# Substitutions in an antibody Fv against a threonine–tRNA ligase TGS domain

The starting design is an antibody Fv that sits across a helical patch and a neighbouring strand of its target, the TGS domain of threonine–tRNA ligase from Acidobacterium capsulatum. All structures and binding effects here are computed estimates, not measurements.

Target sequence: KQIQVTLPDGTVKTFPAGTTPFQVAESISPRLAQAAVVARIQTTQPAAATVTAGSEADSKTASEAAMYSAADPGAPRLVDLSTPLEEDVQLALLT

Starting design: VH: EVTLKESGPALVKPTQTLTLTCTFSGFSLNTYLTEVGWIRQPPGKALEWLANIDYNDTKYYNPSLKNRLTISKDTSKNQVVLTMTNMDPVDTATYYCARIENYVYTVWGQGTMVTVSS VL: DIQMTQSPSSLSASVGDRVTITCLASEDIRKELAWYQQKPGKAPKLLIYAADKLQSGVPSRFSGSGSGTDYTLTISSLQPEDFATYYCQQMYNLHDTFGGGTKVEIK

Computed backbone of the complex, before any changes:
């Protein structure tokens, strides 16, 4: 299974699912892997992070509550460099 | 067009602190993975790296000189400043600033000669 | 720290000669190496990056090769304007290191 990682310059690189930000950094350069301390990621599915009105059954109520949890998967978040990436993301390696 | 220019004193007395300013144009230090660095060259001798500062304000220093060097930036003025304490005649050199892009020094300033003598 | 040993320290060659300059790293730098040309009184200029990639605007007579610890800059047919000092530089780790330089004189 492959994922697409988009870098801040717009470059898109393909990696196996489970690839870490550290491994992405190392694929760019060993110097970047040594300098980075944290990764900022954002999923490419911001619509999943917003409340959708299109699903109203009982699962919709549970889905609506999950959206209220402020676990917005489309919002940028900071993760450790060892965090496995399982889906397509926008990724910035922060030094 | 990308340019960098070094400014600072041409003559410094031993034990004094040297302050050099790199003023640049044609790029922003806010651009991802961009850095500005300082390199010096004593007359007739090899290049010696001093310090870099990157887009995220991370600073990198030559470990043999780390206790004498401070690098900072002011991105609103397009400036990077290097301070070197306790100057000695062996520190006489031409001092360059340069843009780092993709981890290579892609554009260099013309350099400024600094002489350290009593 | 990674030491860069450059050889020879100087050489003389005729126009049209093939010139080879060597740079040895004290440890594997995985092709994270650049070559710079510096003419007297001028700032250095980037020639080669990533050991073997030619910078835009640099004549094709310049080429780089190598891997691991051993790297080479080659000028396939030396021109009068190639009189300069050449430096290698590793960018593998966070502490940039330059070689001692090779002065190329044209005879």
């Amino acid at each position: 299974k492959q994922i697409q990682v988009t870098l801040p310059d717009g470059t898109v690189k393909t990696f196996p699912a489970g690839t870490t930000p550290f491994q992405v950094a190392e694929s760019i350069s060993p110097r970047l892997a040594q300098a980075a301390v944290v990764a900022r990621i954002q999923t490419t599915q911001p619509a999943a992070a917003t409340v959708t009105a299109g699903s109203e059954a009982d699962s919709k109520t549970a889905s609506e509550a999950a959206m209220y949890s402020a676990a917005d998967p489309g919002a940028p978040r900071l993760v450790d460099l060892s965090t496995p990436l399982e889906e397509d993301v926008q990724l910035a390696l922060l030094t | 067009e990308v340019t960098l220019k070094e400014s600072g004193p041409a003559l410094v007395k031993p034990t004094q602190t040297l302050t050099l300013t790199c003023t640049f144009s044609g790029f922003s230090l806010n651009t991802y993975l961009t850095e500005v660095g300082w390199i010096r060259q004593p007359p007739g001798k090899a290049l010696e790296w001093l310090a870099n500062i990157d887009y995220n304000d991370t600073k990198y220093y030559n470990p043999s000189l780390k206790n004498r060097l401070t690098i900072s930036k002011d991105t609103s003025k397009n400036q990077v400043v290097l301070t070197m304490t306790n100057m000695d005649p062996v520190d006489t050199a031409t001092y360059y600033c340069a843009r780092i892009e993709n981890y290579v020094y892609t554009v260099w300033g013309q350099g400024t000669m600094v002489t350290v003598s009593s | 720290d990674i030491q860069m040993t450059q050889s020879p320290s100087s050489l003389s060659a005729s126009v049209g000669d093939r010139v080879t300059i060597t740079c040895l790293a004290s440890e594997d730098i995985r092709k994270e190496l650049a070559w710079y040309q510096q003419k007297p009184g001028k700032a250095p200029k980037l020639l080669i990056y990533a050991a073997d990639k030619l910078q835009s605007g640099v004549p094709s007579r310049f080429s780089g090769s190598g891997s691991g610890t051993d790297y080479t800059l080659t000028i396939s047919s030396l021109q009068p304007e190639d009189f300069a000092t050449y430096y290698c530089q590793q960018m593998y780790n966070l502490h940039d290191t330059f070689g001692g330089g090779t002065k190329v004189e044209i005879k």

Numbering is sequential along each chain. Target R31 forms salt bridges with heavy E35 and light D96, while heavy Y103 lies against target S29, R31 and L32. The light chain also covers target P30, Q34 and A35, and light R30 pairs with target E26. Heavy CDR-H1 and CDR-H2 reach target P8, L93 and T95.

## CDR-L3 and the surrounding loops

The first mutant is light Q55E+M91T+N93T. Light Q55 has no steady target contact, M91 grazes target R31, and N93 makes a backbone hydrogen bond to that arginine. The variant is predicted to lose much of its affinity for the target. No reliable pose emerges, so the contacts cannot show which substitution is responsible.

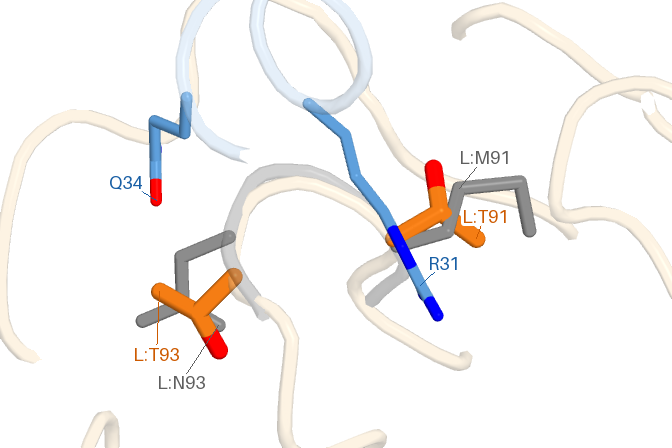
Light N93T and M91T near target R31 and Q34, with old side chains gray, new ones orange and target residues blue. Each close-up shows one of several predicted models, with close polar atoms joined by dashes; only those that persist from model to model count as bonds in the text.

Heavy D54T+Y55F with light Y92Q alters both chains. Heavy D54 hydrogen-bonds to target T95, and heavy Y55 to the backbone of target L93; light Y92 rests on target P30 and bonds through its backbone to R31 and Q34. Once these substitutions are made, the binder is expected to hold the target far more loosely. Its placement is uncertain, though shortening or removing the polar groups of CDR-H2 may contribute.

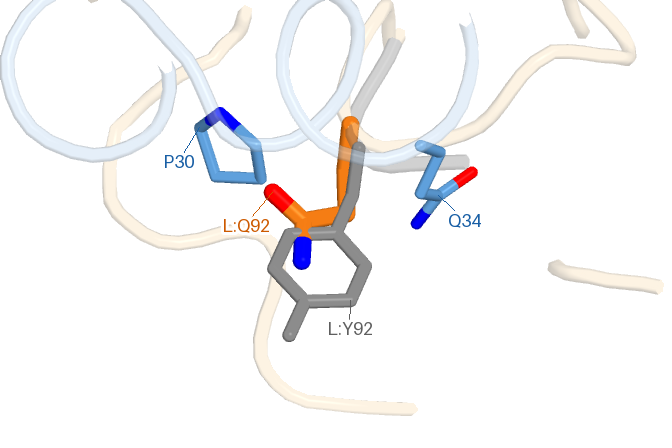
Light Y92Q beside target P30 and Q34.

Light N93Q+L94V+D96G replaces N93 and D96, which both engage target R31, and L94, which lies against target Q34 and A35. When these substitutions are introduced, the modelled complex is far weaker. There is no dependable pose to inspect. Glycine cannot form the salt bridge to target R31, a plausible cause that this combination does not isolate.

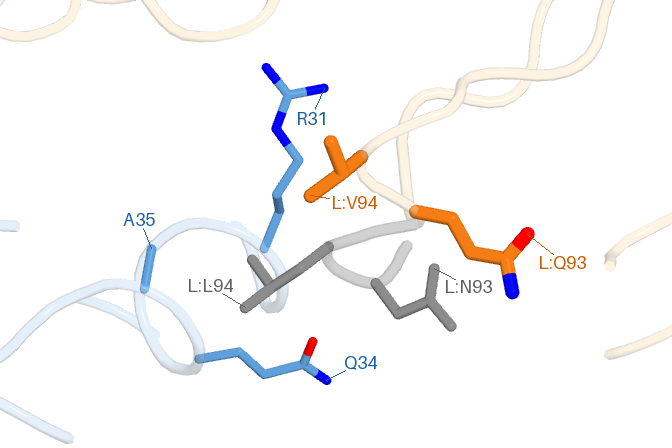
Light L94V and N93Q with target R31, Q34 and A35.

Light Y92H changes only the ring that rests on target P30. As a result, predicted affinity toward the target is lost. Histidine keeps that packing and the backbone bonds to target R31 and Q34. Nearby, light E32 gains a hydrogen bond to target S29, but light R30 loses its salge bridge to target E26, so the larger tyrosine may help position CDR-L1.

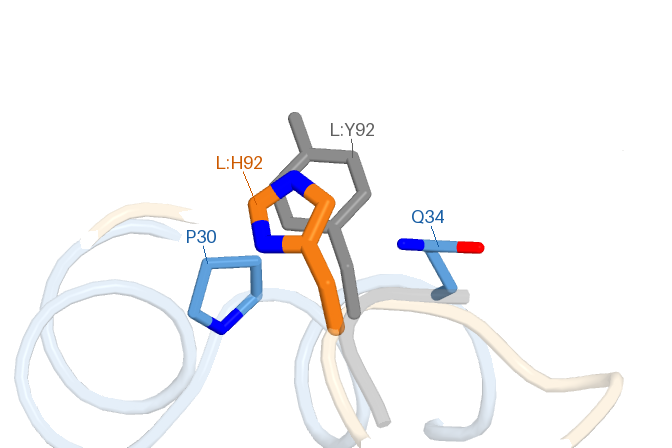
Light Y92H with target P30 and Q34.

Heavy D54M comes with light E32F+M91W. The original residues respectively hydrogen-bond to target T95, lie against P30 and skim R31. For this variant, the interface is computed to bind far worse. The pose is unresolved, but large hydrophobic side chains may crowd the helical patch while giving up polar interactions.

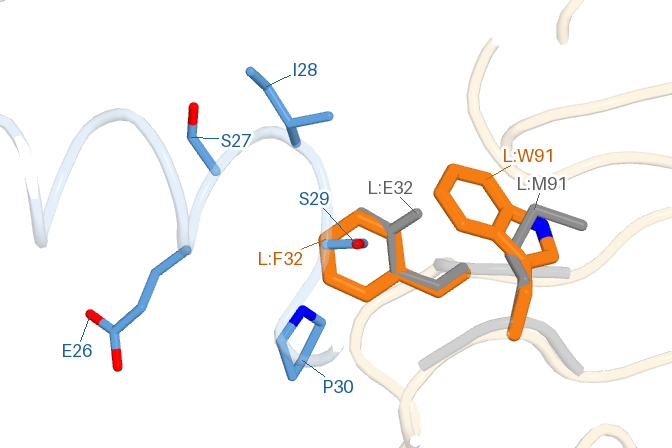
Light E32F and M91W near target E26 through P30, with the old binder laid onto the new pose.

Light N93G removes the side chain from a residue whose backbone bonds to target R31. The variant is predicted to bind slightly worse, and the starting design remains the running best. The backbone bond survives, and heavy Y32 and Y55 gain packing around the target's terminal strand. However, heavy T58 loses a hydrogen bond to target T95, heavy Y60 leaves target A35, and light L94 leaves target Q34. Glycine's flexibility may let the Fv shift.

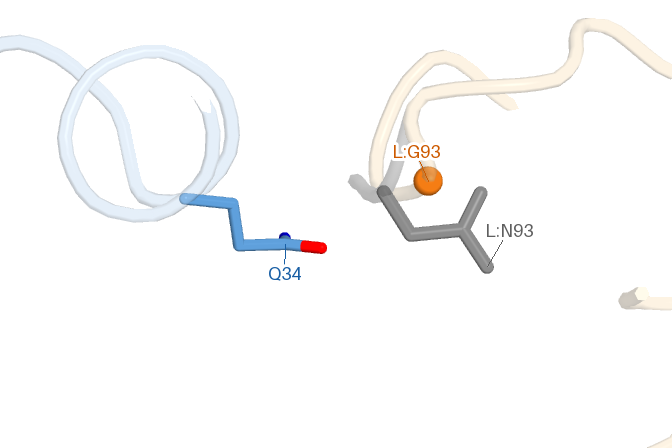
Light N93G near target Q34.

## CDR-H2, CDR-H3 and the light-chain contacts

Heavy Y55W+Y103G is combined with light N93T. Heavy Y55 bonds to the backbone of target L93, heavy Y103 covers target S29, R31 and L32, and the light N93 backbone bonds to target R31. The variant is expected to gain affinity and becomes the running best.

Heavy W55 trades the hydrogen bond for packing against target L32 and T95, and light T93 keeps the backbone bond. Heavy G103 hardly reaches target R31, and heavy Y60 leaves target A35. Burying the broad indole ring against leucine could explain the gain, although the substitutions are not separated here.

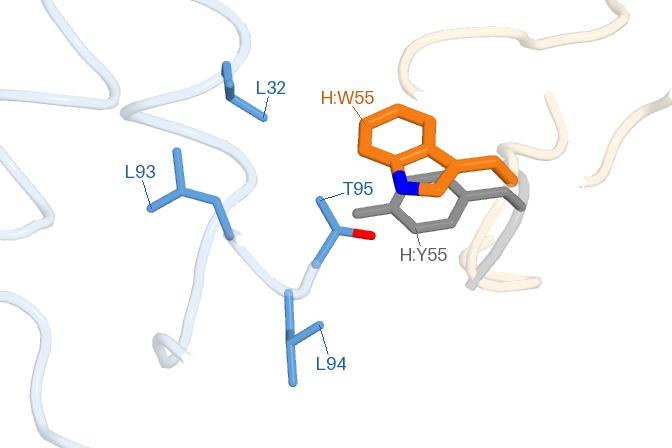
Heavy Y55W with target L32, L93, L94 and T95.

Light L94Q puts an amide in place of a leucine that now touches target R31, Q34 and A35. With this substitution, the modelled binder holds the target slightly more loosely. Glutamine bonds to the backbone of target R31 but retains packing only on A35. Light Y92 rearranges its contact with target Q34, and heavy T58 loses part of its hold on target T95. The new polar bond apparently does not quite repay these losses.

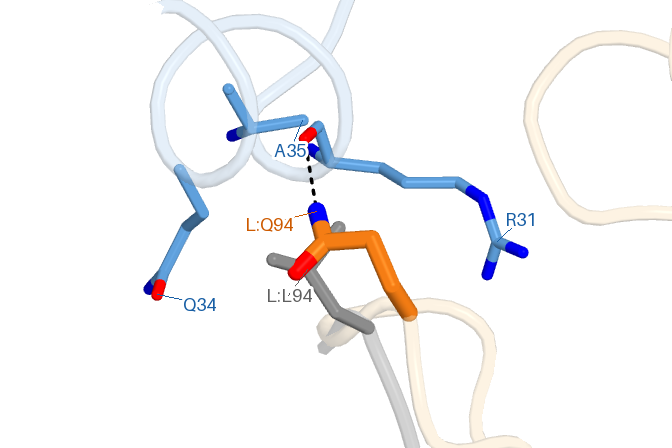
Light L94Q with target R31, Q34 and A35.

Light M91S shortens a side chain that only brushes target R31. When it is introduced, the predicted complex is about as tight as before, and methionine stays. Serine is equally marginal to the interface, while heavy Y60 regains target A35. The methionine side chain therefore seems to contribute little.

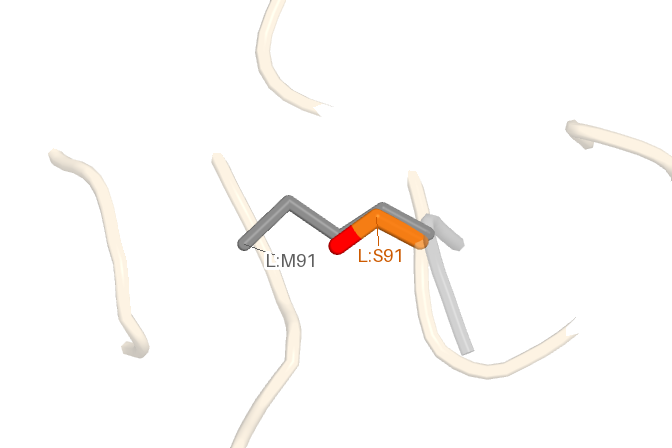
Light M91S, with no target residue close enough to be drawn.

Light L94M offers another hydrophobic side chain where leucine meets target R31, Q34 and A35. Computed affinity is neither clearly gained nor lost, so leucine is retained. Methionine keeps the packing on target R31 and A35, and hydrogen bonds appear from heavy N56 to target T95 and from light M91 to target R31. These may offset the lost packing on target Q34.

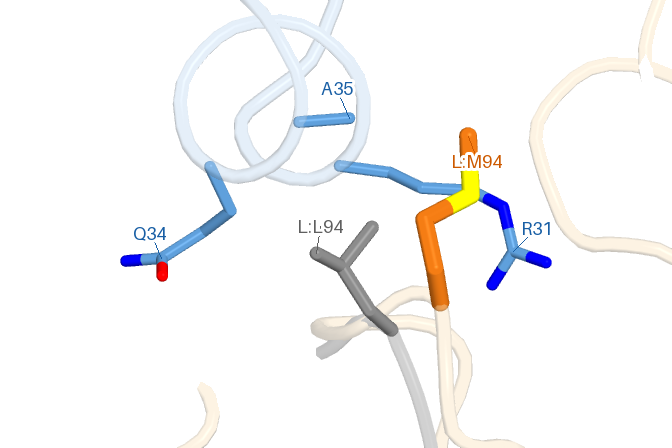
Light L94M with target R31, Q34 and A35.

Heavy N102F joins light E32L+Y92F. Heavy N102 hydrogen-bonds to target S29 in the running best, and both light residues lie against target P30. For this variant, the interface is predicted to bind far worse. No trustworthy pose is available. Each substitution removes a polar group, which suggests that this region does not simply reward hydrophobicity.

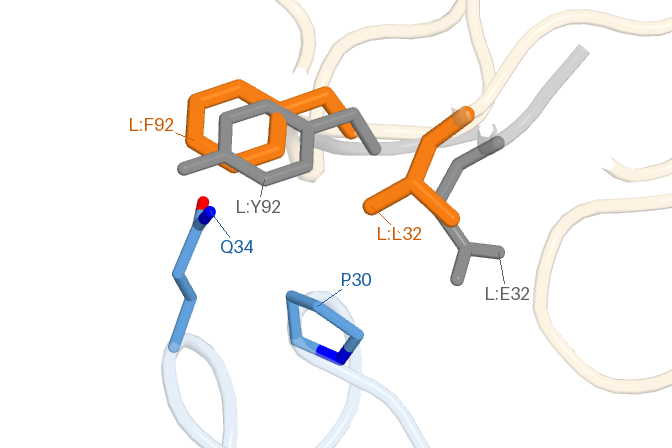
Light Y92F and E32L with target P30 and Q34.

Heavy G103Y restores the starting tyrosine where glycine scarcely meets target R31. The variant is expected to bind the target better and becomes the running best. The ring again covers target S29, R31 and L32, which apparently outweighs losing the heavy E35 salt bridge and light L94 packing at target R31. The earlier gain thus probably came despite heavy Y103G.

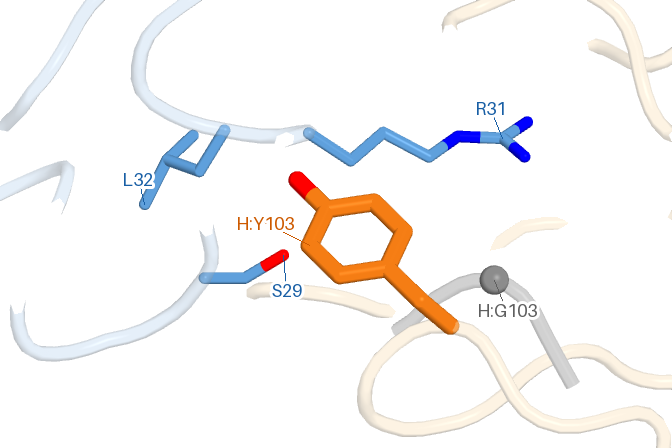
Heavy G103Y with target S29, R31 and L32.

Heavy D54H+Y103F with light M91Y changes the aspartate bonded to target T95, the restored tyrosine, and the methionine at the edge of target R31. The variant is predicted to lose a great deal of affinity. Without a credible pose, the cause stays open. It shares two features with earlier large losses: replacement of heavy D54 and an aromatic residue at light 91.

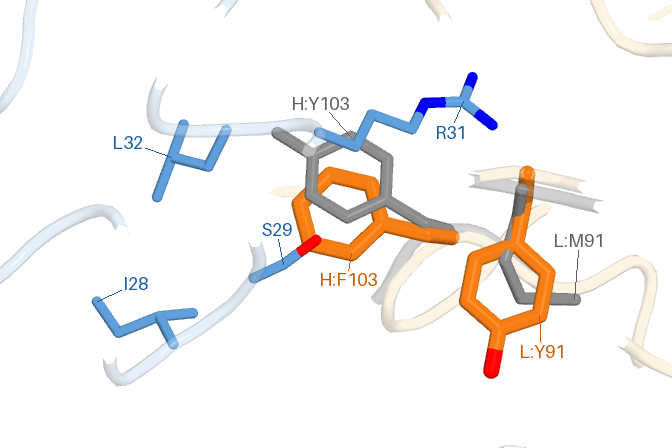
Heavy Y103F and light M91Y with target I28, S29, R31 and L32.

## CDR-H1, CDR-H3 and the interface rim

Heavy N102K changes a residue that has no steady target contact in the current running best. Once lysine is in place, the binder is computed to hold the target slightly more tightly, and the substitution is carried forward. Lysine makes no lasting contact either, so the contacts do not explain this small gain.

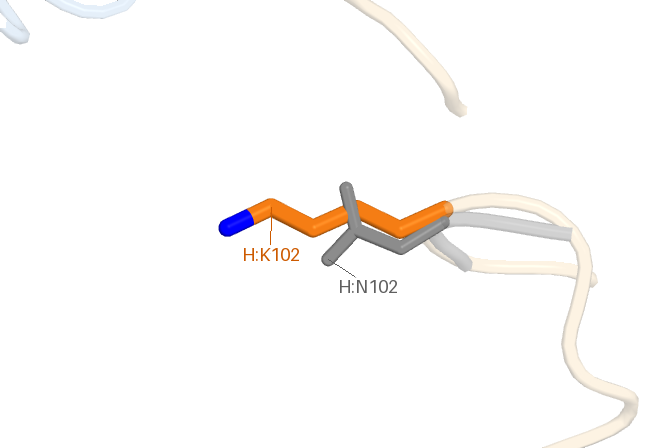
Heavy N102K, with no target residue near enough to be drawn.

Heavy T31A+Y32F comes with light M91N. Heavy T31 makes no persistent contact, heavy Y32 lies on target P8 and D9, and light M91 grazes target R31. When these substitutions are introduced, the modelled complex is tighter, and this mutant becomes the running best.

Heavy F32 settles among target L7, P8, I28 and L32, while heavy A31 and light N91 remain peripheral. Heavy K102 now packs against target I28 and bonds to its backbone, and heavy N56 bonds to the backbone of target T95; heavy Y60 leaves target A35. Losing the hydroxyl plausibly lets the ring enter a hydrophobic patch, but no mutant tests heavy Y32F alone.

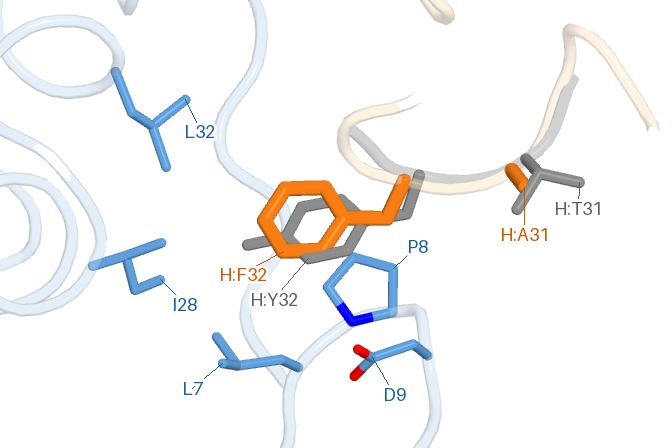
Heavy Y32F and T31A with target L7, P8, D9, I28 and L32.

Heavy K102Y replaces the lysine that now engages target I28. As a result, predicted affinity is lost. Tyrosine keeps the packing but not the hydrogen bond, while heavy F32 adds contact with target D9. A flexible amine-bearing side chain probably reaches the target backbone more easily than a rigid ring.

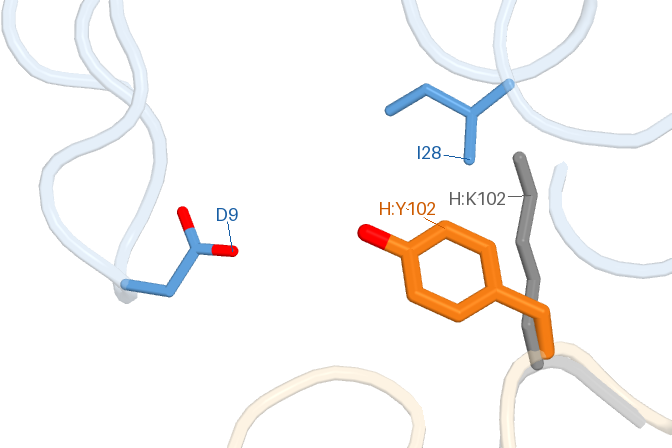
Heavy K102Y with target D9 and I28.

Light T93S removes a methyl group from the residue whose backbone bonds to target R31. For this variant, the interface is expected to bind about the same, and threonine stays. The contacts are unchanged, as fits an interaction made by the main chain.

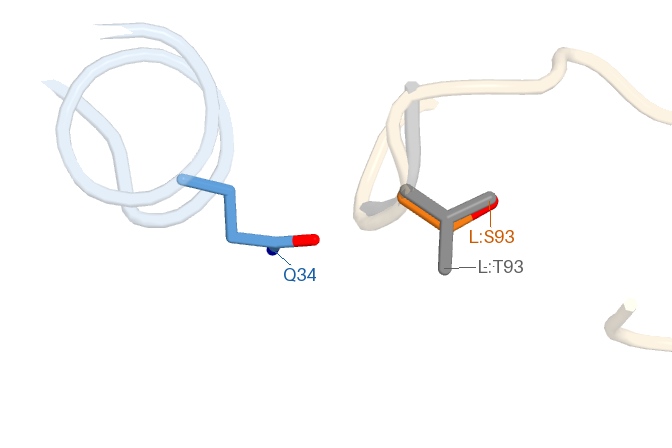
Light T93S near target Q34.

Heavy D57G+Y103G is paired with light N91D. Heavy D57 has no stable contact, heavy Y103 covers target S29, R31 and L32, and light N91 skims target R31. The variant is predicted to bind the target worse. None of the new residues makes substantial contact. Heavy E35 regains its salt bridge and heavy L33 and F32 add packing, but heavy K102 releases target I28 and heavy N56 loses its bond to the target T95 backbone. Removing the tyrosine is the likeliest cause, given the effect of heavy G103Y alone.

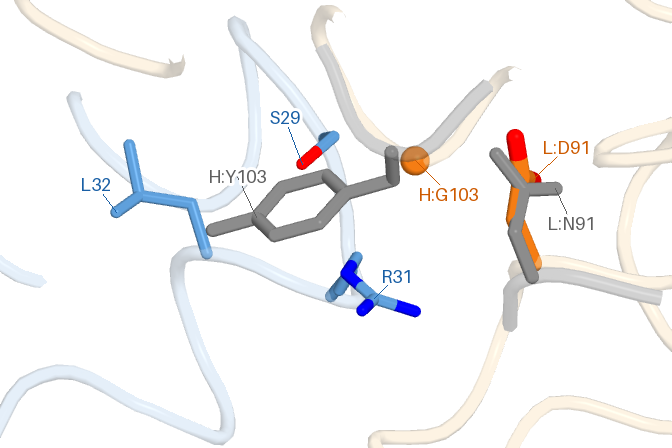
Heavy Y103G and light N91D with target S29, R31 and L32.

## The whole interface

The best design overall carries heavy T31A+Y32F+Y55W+N102K and light M91N+N93T, and it is predicted to bind far better than the start.

Final design: VH: EVTLKESGPALVKPTQTLTLTCTFSGFSLNAFLTEVGWIRQPPGKALEWLANIDWNDTKYYNPSLKNRLTISKDTSKNQVVLTMTNMDPVDTATYYCARIEKYVYTVWGQGTMVTVSS VL: DIQMTQSPSSLSASVGDRVTITCLASEDIRKELAWYQQKPGKAPKLLIYAADKLQSGVPSRFSGSGSGTDYTLTISSLQPEDFATYYCQQNYTLHDTFGGGTKVEIK

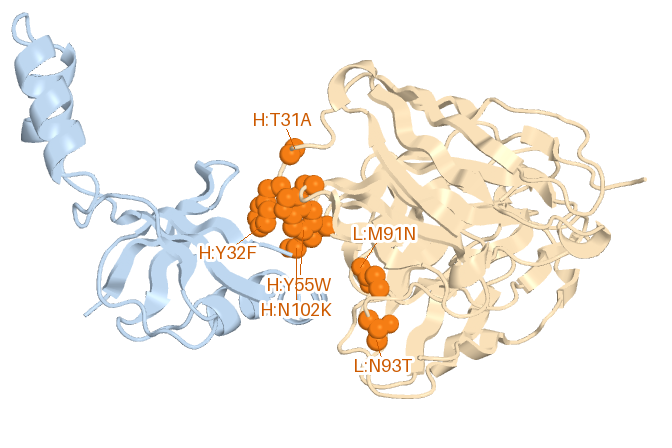
The whole final complex, with the target pale blue, the binder pale orange and side chains that differ from the start as orange spheres.

The predictions favor aromatic packing around target L32. The evidence is most direct for tyrosine at heavy 103, while phenylalanine at heavy 32 and tryptophan at heavy 55 are supported only in combinations. Polar contacts border this core: heavy K102 with target I28, heavy D54, N56 and T58 with target T95, light D96 with target R31, and light R30 with target E26. In CDR-L3, the predictions favor tyrosine at light 92 over target P30, threonine or serine at 93, and leucine or methionine at 94 against target A35.

They disfavor glycine at heavy 103, tyrosine at heavy 102 and histidine at light 92, and more mildly glycine at light 93 and glutamine at light 94. Replacing heavy D54, light E32 or light D96, or placing an aromatic ring at light 91, also looks risky, although those large predicted losses all come from combined substitutions.